The target was the 10 kDa chaperonin from a marine sediment metagenome, a sequence that may be one domain of the full protein.

Target sequence: MKLRPLHDYILVDQPQAKNISYGGIIIAGDQEKPLRGTVLEVGPGRFFCDKRIKPTVKVGDTVLFGKSVGEEVELDSNTTIFVLRETQILAVVE

Starting antibody Fv, with heavy-chain residues marked H: and light-chain residues L:, each chain numbered sequentially as shown: VH: QVQLVQSGAEVKKPGSSVKVSCKASGGNLNDYRVSWVRQAPGQGLEWMGGIRAYNDFENYAQKFQGRVTITADESSAYMELSSLRSEDTAVYYCATDSSDYYHFAFAYWGQGTLVTVSS VL: DIQMTQSPSTLSASVGDRVTITCRASQNIDNRLAWYQQKPGKAPNLLIYKASNLETGVPSRFSGSGSGTEFTLTISSLQPDDLATYYCQQGNMPWTFGQGTKVEVK

Folding the sequences together gives this model.
């Protein structure tokens, strides 16, 4: 399956929460923190005043976004991604 | 299944530029990320950069930043490398990801273009 | 950039042998690893994607395993046609390759 994001949609890989199991303990921080992920694909941008406004994130960027935003999409049993609008991205991690 | 055909071998002098083309058939490059990978004689593979044609976003390896320009449309991709040096002598490949975009791999490769840089 | 280190650099084996090539990433790459076969004078040919998935048309004697930072390509029964150089490649931008493993058949 191949997705081609439209407008200002951004496809983001859900990083494996680094099996946070130091000594077998699951850390609940995932539910209370912004998610981070790697940008897989960037849409062409939204039109504004007859011009296409290219998103500022790039493929390969690590981005932060809120846990309750966007759409989680399962592409197959081993591949899950998030589909976000550019405005739902909080920051690029440097 | 996309097929990639590259332009022919080139001999260039140091300080000049080379532009290699990559023509797609059996598919539309807007559906792929096109990358350029080179291989110096007897050496390994080195990713130079790539472009997603439908949104015109390009990425370059830091080593080539400022010297390489990659462009593409739905049928062809181009890589231009400037300020050539003898160590740029290599076979240059264009390559695309699979039709399933999230394989993170290069499924389709051109035949390669030898660029020789010599005095 | 993520560094990819392959071992061994050169490997000699007999027809029918089980051959193992390893690839180590300098940081976690999850399952974003591909393996390629390259024969002299030819473009690389994709064998394995996402660490363990066999590309269409690749013989079943090839298999891949691993995740995180350690990955393995296995040829269960080496054939004469498997004389080639093998490369691993990690699938996070910027994309990087291992230095290659040359496999020679005795």
């Amino acid at each position: 399956m191949k997705l081609r994001p439209l407008h200002d949609y951004i496809l983001v890989d859900q990083p494996q929460a680094k099996n946070i199991s130091y000594g077998g303990i699951i850390i609940a921080g995932d539910q209370e923190k912004p998610l981070r992920g790697t940008v897989l694909e960037v849409g062409p941008g939204r039109f504004f005043c007859d011009k296409r406004i290219k998103p500022t994130v790039k493929v390969g960027d690590t981005v932060l976004f809120g846990k309750s935003v966007g759409e989680e999409v399962e592409l197959d049993s081993n591949t899950t991604i998030f589909v976000l609008r550019e405005t739902q991205i909080l920051a690029v991690v440097e | 299944q996309v097929q990639l055909v590259q332009s022919g071998a080139e001999v260039k002098k140091p300080g000049s530029s080379v532009k290699v083309s990559c023509k797609a058939s059996g598919g539309n490059l807007n559906d792929y990320r096109v990358s350029w990978v080179r291989q110096a004689p007897g050496q390994g593979l080195e990713w130079m950069g790539g472009i997603r044609a439908y949104n015109d976003f390009e990425n370059y390896a830091q080593k080539f930043q400022g010297r390489v320009t990659i462009t593409a449309d739905e049928s062809s991709a181009y890589m231009e490398l400037s300020s050539l040096r003898s160590e740029d002598t290599a076979v240059y490949y264009c390559a695309t990801d699979s039709s399933d975009y999230y394989h993170f791999a290069f499924a389709y490769w051109g035949q390669g273009t030898l660029v020789t840089v010599s005095s | 950039d993520i560094q990819m280190t392959q071992s061994p650099s050169t490997l000699s084996a007999s027809v029918g042998d089980r051959v193992t090539i390893t690839c180590r990433a300098s940081q976690n790459i999850d399952n974003r690893l591909a393996w390629y076969q390259q024969k002299p004078g030819k473009a690389p040919n994709l064998l394995i994607y996402k660490a363990s998935n066999l590309e269409t048309g690749v013989p079943s004697r090839f298999s891949g395993s691993g995740s995180g930072t350690e990955f393995t390509l296995t040829i269960s029964s080496l054939q004469p046609d498997d004389l080639a150089t093998y490369y691993c490649q990690q699938g996070n931008m910027p994309w990087t390759f291992g230095q290659g493993t040359k496999v020679e058949v005795k």

All structures and binding effects given here are computed from a structural model; they are likely, but none has been verified by measurement.

For the H:S98L/D100S mutant, made on the starting antibody as the current lead, the predicted affinity flag was flat. Both edits lay in CDR-H3. H:S98 had made only slight contact with target K2, and H:D100 had no lasting partner on the target. Neither replacement was placed reliably by the model. The flat result may simply reflect how little contact the original side chains had to lose. The lead was kept unchanged.

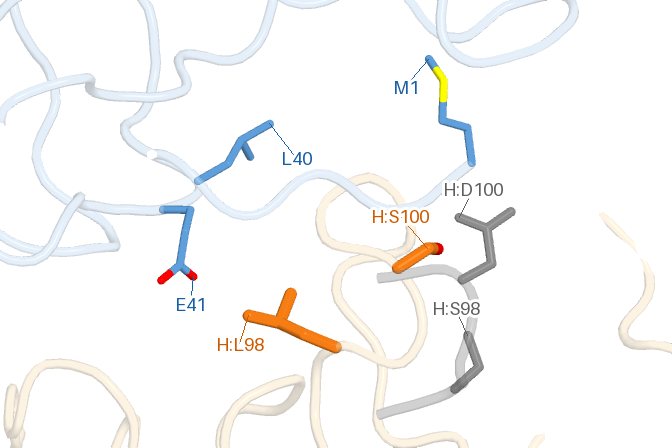
Close-up of H:D100S and H:S98L near target M1, L40 and E41, with the old side chains in gray, the new ones in orange and the target's residues in blue. Dashes in these pictures mark polar contacts in a single prediction; the text goes by what most predictions agree on, which may be fewer bonds.

The H:Y32A/D56Y/Y102W mutant should bind the target less avidly than the current lead, according to the prediction. H:Y32 in CDR-H1 had grazed target K2, and H:D56 in CDR-H2 had grazed target K54. H:Y102 in CDR-H3 was more deeply involved, lying against target L40, L75 and T79. The new side chains had no dependable positions, so the contacts did not identify the harmful edit. Loss of the aromatic ring in Y32A was one possible contributor. None of the three edits was carried forward.

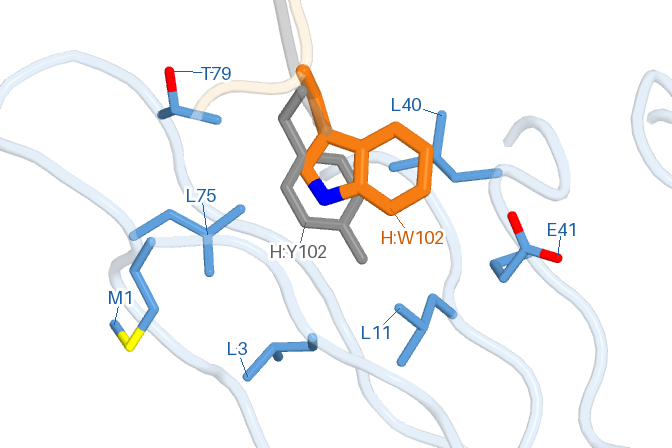
Close-up of H:Y102W with target residues including L11, L40, E41, L75 and T79.

H:Y102W/L:K50R probably impaired binding, by the model's estimate. The tryptophan again replaced a tyrosine that touched target L40, L75 and T79. In CDR-L2, L:K50 had only brushed target T79, and its change to arginine kept the positive charge. With neither new side chain confidently modelled, the contacts did not explain the loss. Y102W had now appeared in two weaker mutants, but never alone, so its own effect remained open. The lead did not change.

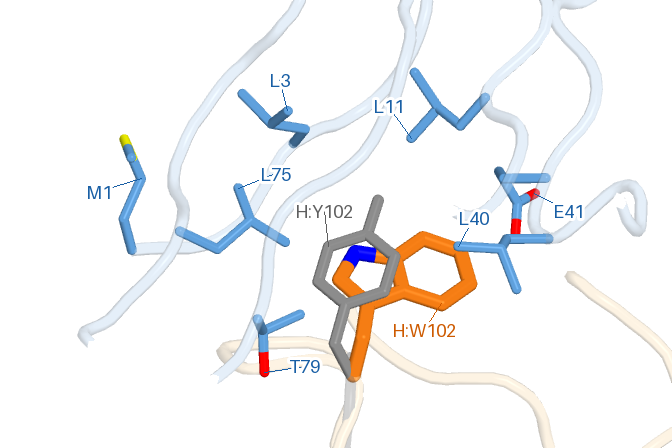
Close-up of H:Y102W, here modelled together with L:K50R, with target residues including L11, L40, E41, L75 and T79.

For H:Y32F/Y101H, binding relative to the current lead was predicted to persist essentially unchanged. H:Y32 made minor contact with target K2. H:Y101 in CDR-H3 touched target K2 and E41, and its side chain hydrogen-bonded to E41. The fate of that bond was unclear, because the histidine could not be positioned with confidence. Phenylalanine at 32 kept the aromatic ring, which may have helped to limit the effect. The lead stayed in place.

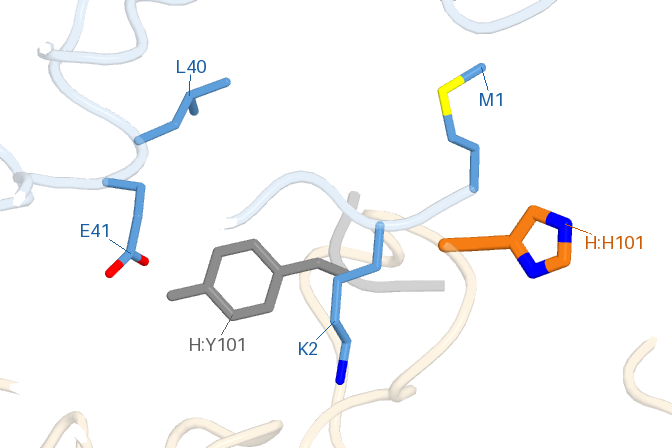
Close-up of H:Y101H, with the variant laid onto the earlier design's pose, near target M1, K2, L40 and E41.

For the H:S98Q/Y101K mutant, the predicted affinity flag was down. Glutamine replaced a small serine that had touched target K2 lightly. Lysine replaced the tyrosine that had contacted K2 and E41 and hydrogen-bonded to E41. The model gave no trustworthy arrangement for either new side chain. A plausible reason for the loss was like-charge repulsion between the new lysine and target K2, although the glutamine was not tested separately. The edits were dropped.

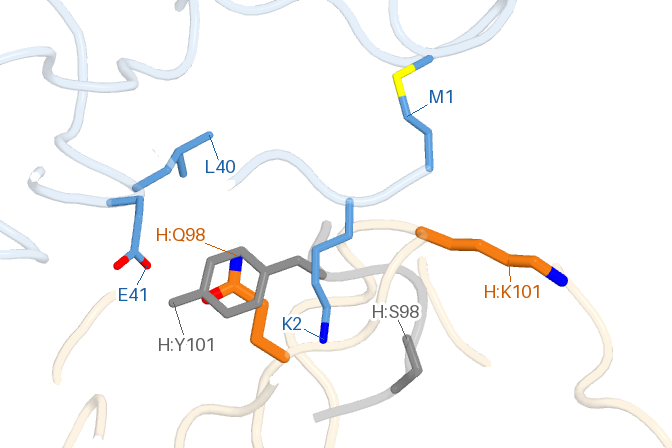
Close-up of H:Y101K and H:S98Q, with the variant laid onto the earlier design's pose, near target M1, K2, L40 and E41.

The H:N30L/R52K mutant should bind the target less avidly than the current lead, again as a prediction. H:N30 in CDR-H1 had slight contact with target R4. H:R52 in CDR-H2 lay against target E41 and formed a salt bridge with it. Lysine kept the positive charge suited to that acid, though its placement was uncertain, as was that of the leucine. Exchanging polar asparagine for a greasy side chain beside charged R4 may have contributed. The current lead still had N30 and R52.

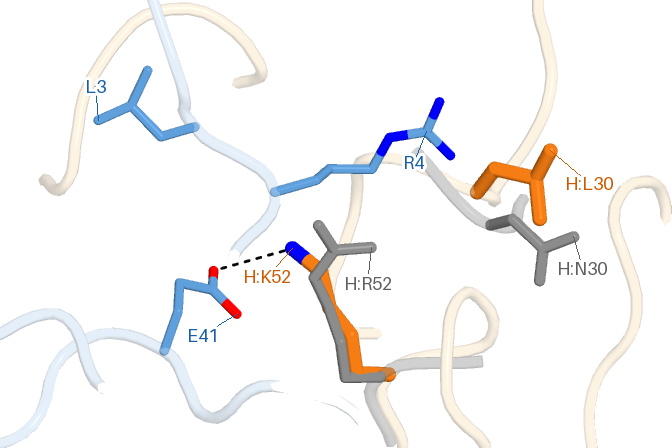
Close-up of H:R52K and H:N30L near target L3, R4 and E41.

H:N30K/R33K probably impaired binding in the computed comparison. Both residues were in CDR-H1, where H:N30 met target R4 marginally and H:R33 did the same with target V59. R33K preserved a positive charge, while N30K introduced one. Crowding a new lysine near target R4 could have been unfavorable, but the side chains were not clearly resolved in the model and the two edits were not separated. The lead was retained.

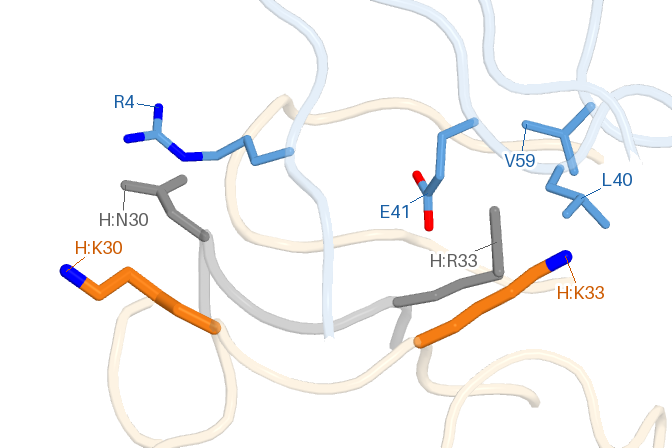
Close-up of H:R33K and H:N30K near target R4, L40, E41 and V59.

For H:R33T/Y102M, binding relative to the current lead was predicted to deteriorate. Threonine removed the charge of H:R33, which had only a marginal contact with target V59. Methionine replaced H:Y102, the CDR-H3 residue resting against target L40, L75 and T79. Methionine is nonpolar but lacks an aromatic ring, and that loss may have weakened this contact patch. The new contacts were too uncertain to confirm it, and R33T may have contributed. Neither edit was kept.

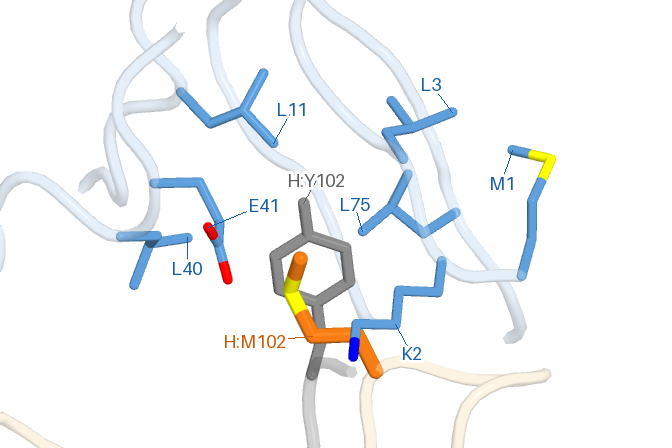
Close-up of H:Y102M with target residues including K2, L11, L40, E41 and L75.

For the H:S98T/F104M mutant, the predicted affinity flag was flat. The contacts were clearer here: H:F104 in CDR-H3 had lain against target L40, and methionine did the same. H:S98 had touched target K2 slightly, whereas threonine had no stable contact. One nonpolar side chain replacing another against a leucine probably accounted for the small effect at 104. The lead was left as it was.

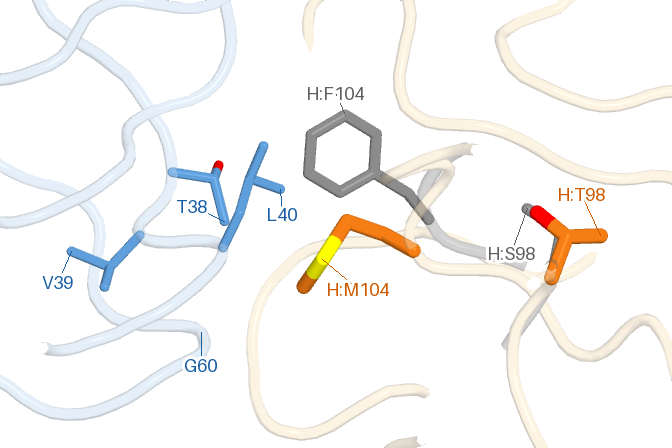
Close-up of H:F104M and H:S98T, with the old binder laid onto the new pose, near target T38, V39, L40 and G60.

The H:N30E/Y54S/D100V mutant should bind the target less avidly than the current lead, the model indicated. H:Y54 in CDR-H2 had been a busy residue: it touched target R4 and P5, and its side chain hydrogen-bonded to E41 and to the backbone of P5 and V42. Serine is far smaller, so a loss of reach was the likeliest reason for the decline. H:N30 had contributed little, H:D100 had no steady contact, and none of the replacements was confidently placed. All three edits were abandoned.

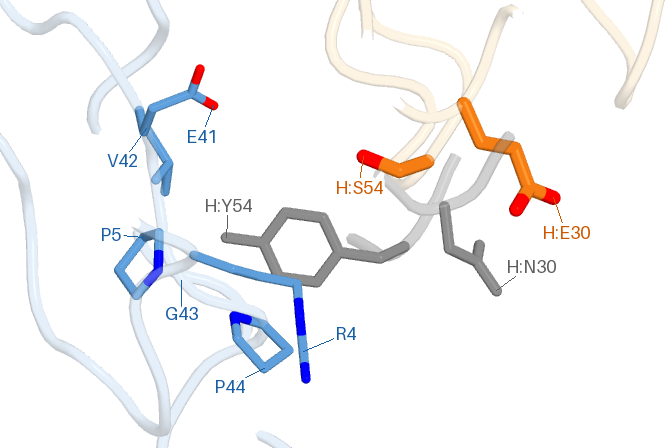
Close-up of H:Y54S and H:N30E near target R4, P5, E41, V42, G43 and P44.

H:F57N/D100E probably improved binding, so this predicted mutant became the current lead. In CDR-H2, H:F57 had lain against target V42, K54 and P55; the new asparagine's side chain instead hydrogen-bonded to the backbone of V59. In CDR-H3, the backbone of H:E100 formed hydrogen bonds with the backbone of target M1 and K2. H:Y102 gained contact with K2 and E41, while H:Y101 lost its contact with E41. The added polar pairing with the target backbone may explain the gain, but the two edits were not separated.

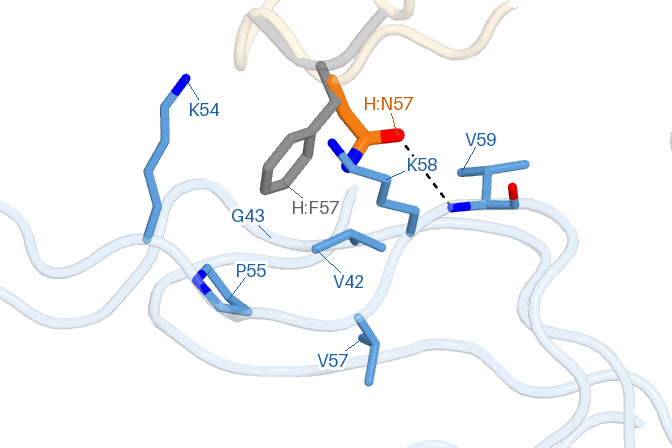
Close-up of H:F57N near target V42, G43, K54, P55, V57, K58 and V59.

For H:R52H/N57M, binding relative to the new lead was predicted to deteriorate greatly. H:R52 held a salt bridge with target E41, and the side chain of H:N57 hydrogen-bonded to the backbone of V59. Histidine is mostly uncharged near neutral pH, and methionine is a poor hydrogen-bonding partner, so the large loss may have come from weaker polar pairing. Neither side chain was reliably located, and the shares of the two edits were unknown. The lead kept R52 and N57.

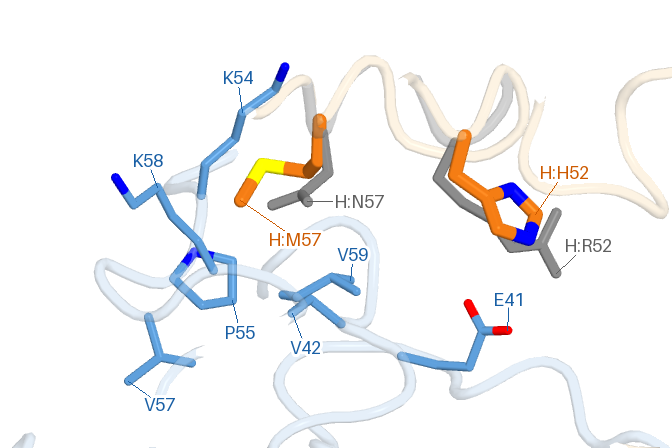
Close-up of H:N57M and H:R52H near target E41, V42, K54, P55, V57, K58 and V59.

For the H:N57E/E58M/Y101I mutant, the predicted affinity flag was flat. Glutamate at 57 preserved the side-chain hydrogen bond to the backbone of target V59 and also lay against V59. Methionine at 58 lost a slight contact with target K58, and isoleucine at 101 made only light contacts, as the tyrosine had. Elsewhere, L:R32 gained a hydrogen bond to target T38 while H:Y54 lost one to the backbone of P5. The retained bond at 57 may have limited the change. The lead was not replaced.

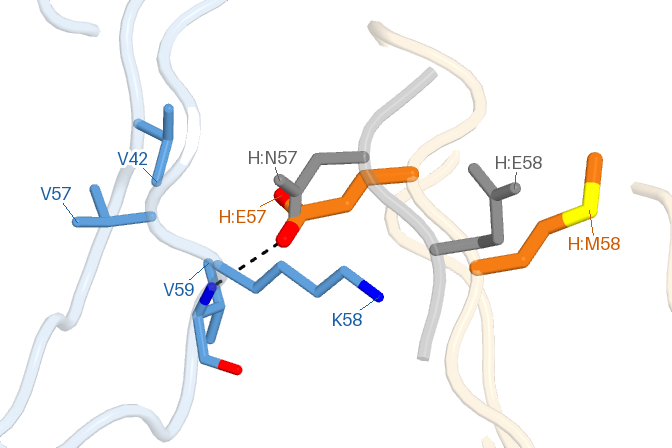
Close-up of H:N57E and H:E58M near target V42, V57, K58 and V59.

The H:N55L/F104A mutant should bind the target just as the current lead does, by prediction. H:N55 in CDR-H2 had hydrogen-bonded through its side chain to the backbone of target V42 and through its own backbone to K54, while also touching P44. Leucine lost these interactions but lay against R4, P5 and E41. H:F104 had only light contact with D13 and L40 in this lead, and alanine had no steady contact. New nonpolar contacts may have offset lost polar ones. The lead carried on unaltered.

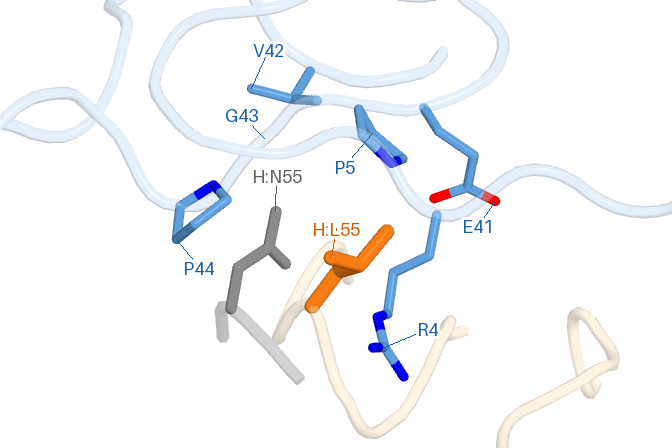
Close-up of H:N55L near target R4, P5, E41, V42, G43 and P44.

H:R33Y/Y101S/Y102W probably improved binding, and by a large margin in the prediction; all three edits passed into the current lead. H:W102 touched target K2, L11, L40, E41 and L75 and hydrogen-bonded to E41. Compared with Y102, it added contact with L11 and that hydrogen bond. H:Y33 still lay against V59, while H:S101 touched K2 and T79 lightly. L:R32 gained contact and a hydrogen bond with T38. Tryptophan's larger aromatic surface may have helped, but the earlier weaker Y102W mutants suggest that its benefit depended on context.

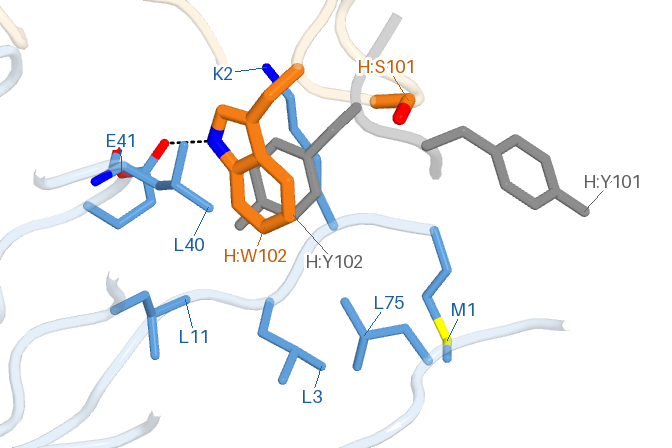
Close-up of H:Y102W and H:Y101S with target residues including K2, L11, L40, E41 and L75.

For H:N57D/S101F, binding relative to the current lead was predicted to deteriorate greatly. H:N57 had used its side chain to hydrogen-bond to the backbone of target V57 and V59; aspartate retained only the bond to V59, while touching K58 and V59. Phenylalanine at 101 gained contact with M1 and D76, and L:R32 lost contact with T38. These modest shifts did not readily explain so large a loss. Both edits were rejected.

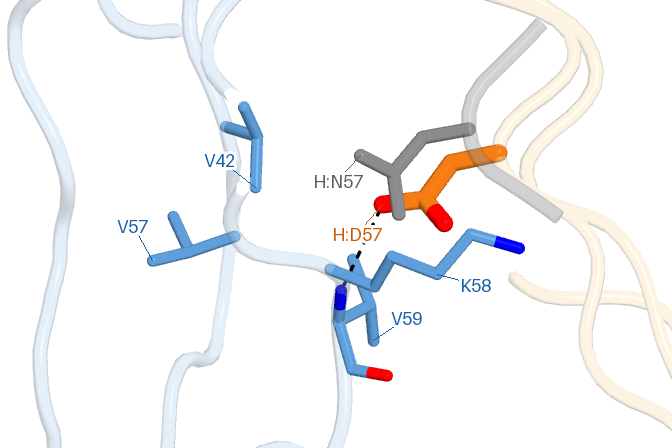
Close-up of H:N57D near target V42, V57, K58 and V59.

For the H:R52K/N55S mutant, the predicted affinity flag was up, and the edits entered the lead. H:K52 preserved the salt bridge with target E41, and the side chain of H:S55 preserved the hydrogen bond to the backbone of V42. H:Y54 gained contact with P44 and a side-chain hydrogen bond to the backbone of P5, but lost one to the backbone of V42. The backbone of H:D56 gained a bond to K54; that of H:N30 lost one to R4. Smaller side chains that kept the key polar pairings may have allowed a better local fit.

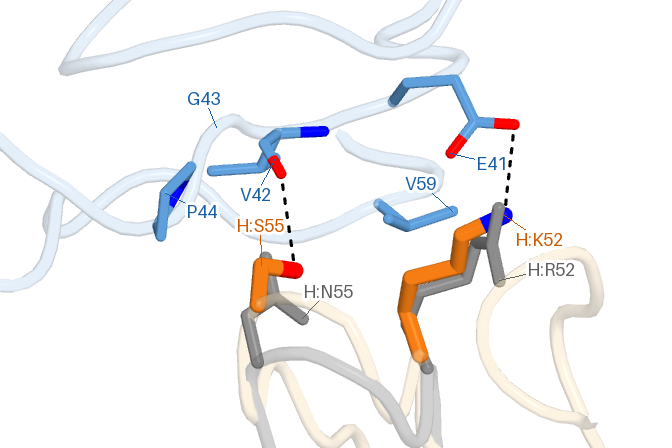
Close-up of H:N55S and H:R52K near target E41, V42, G43, P44 and V59.

That last lead was the best design overall, predicted to bind far better than the starting antibody, with moderate confidence in its modelled interface: VH: QVQLVQSGAEVKKPGSSVKVSCKASGGNLNDYYVSWVRQAPGQGLEWMGGIKAYSDNENYAQKFQGRVTITADESSAYMELSSLRSEDTAVYYCATDSSESWHFAFAYWGQGTLVTVSS VL: DIQMTQSPSTLSASVGDRVTITCRASQNIDNRLAWYQQKPGKAPNLLIYKASNLETGVPSRFSGSGSGTEFTLTISSLQPDDLATYYCQQGNMPWTFGQGTKVEVK

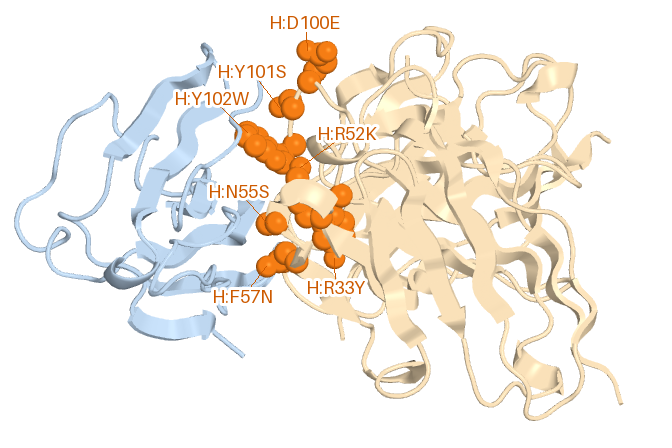
The whole final complex, with the target in pale blue, the binder in pale orange and the side chains that differ from the start as orange spheres.

The predictions favor a binder that places a broad aromatic side chain at H:102 against target L11, L40 and L75, within reach of E41. Tryptophan served there in the final design, but only after other changes, and methionine appeared in a weaker mutant. At H:52, a positive charge suits E41: lysine worked alongside N55S, whereas histidine came with a large loss in a double mutant. At H:57, a polar side chain that can bond to the target backbone around V57 and V59 is favored. Asparagine is the best supported, glutamate was tolerated, and the mutants with methionine or aspartate were much weaker, though never through that edit alone.

H:Y54 is worth keeping for its reach to R4, P5 and P44, and a small polar residue at H:55 can pair with the backbone of V42. Glutamate at H:100 accompanied a gain, with its backbone meeting M1. L:R32, which pairs with D13, and L:M93, which lies against V59 and G60, were never varied, so their importance rests on contacts alone. H:98 and H:104 appeared more forgiving in some combinations. The predictions advise caution with added lysines near K2 and R4, with loss of charge at H:52, and with bulk at H:101, although each warning comes from edits tested together.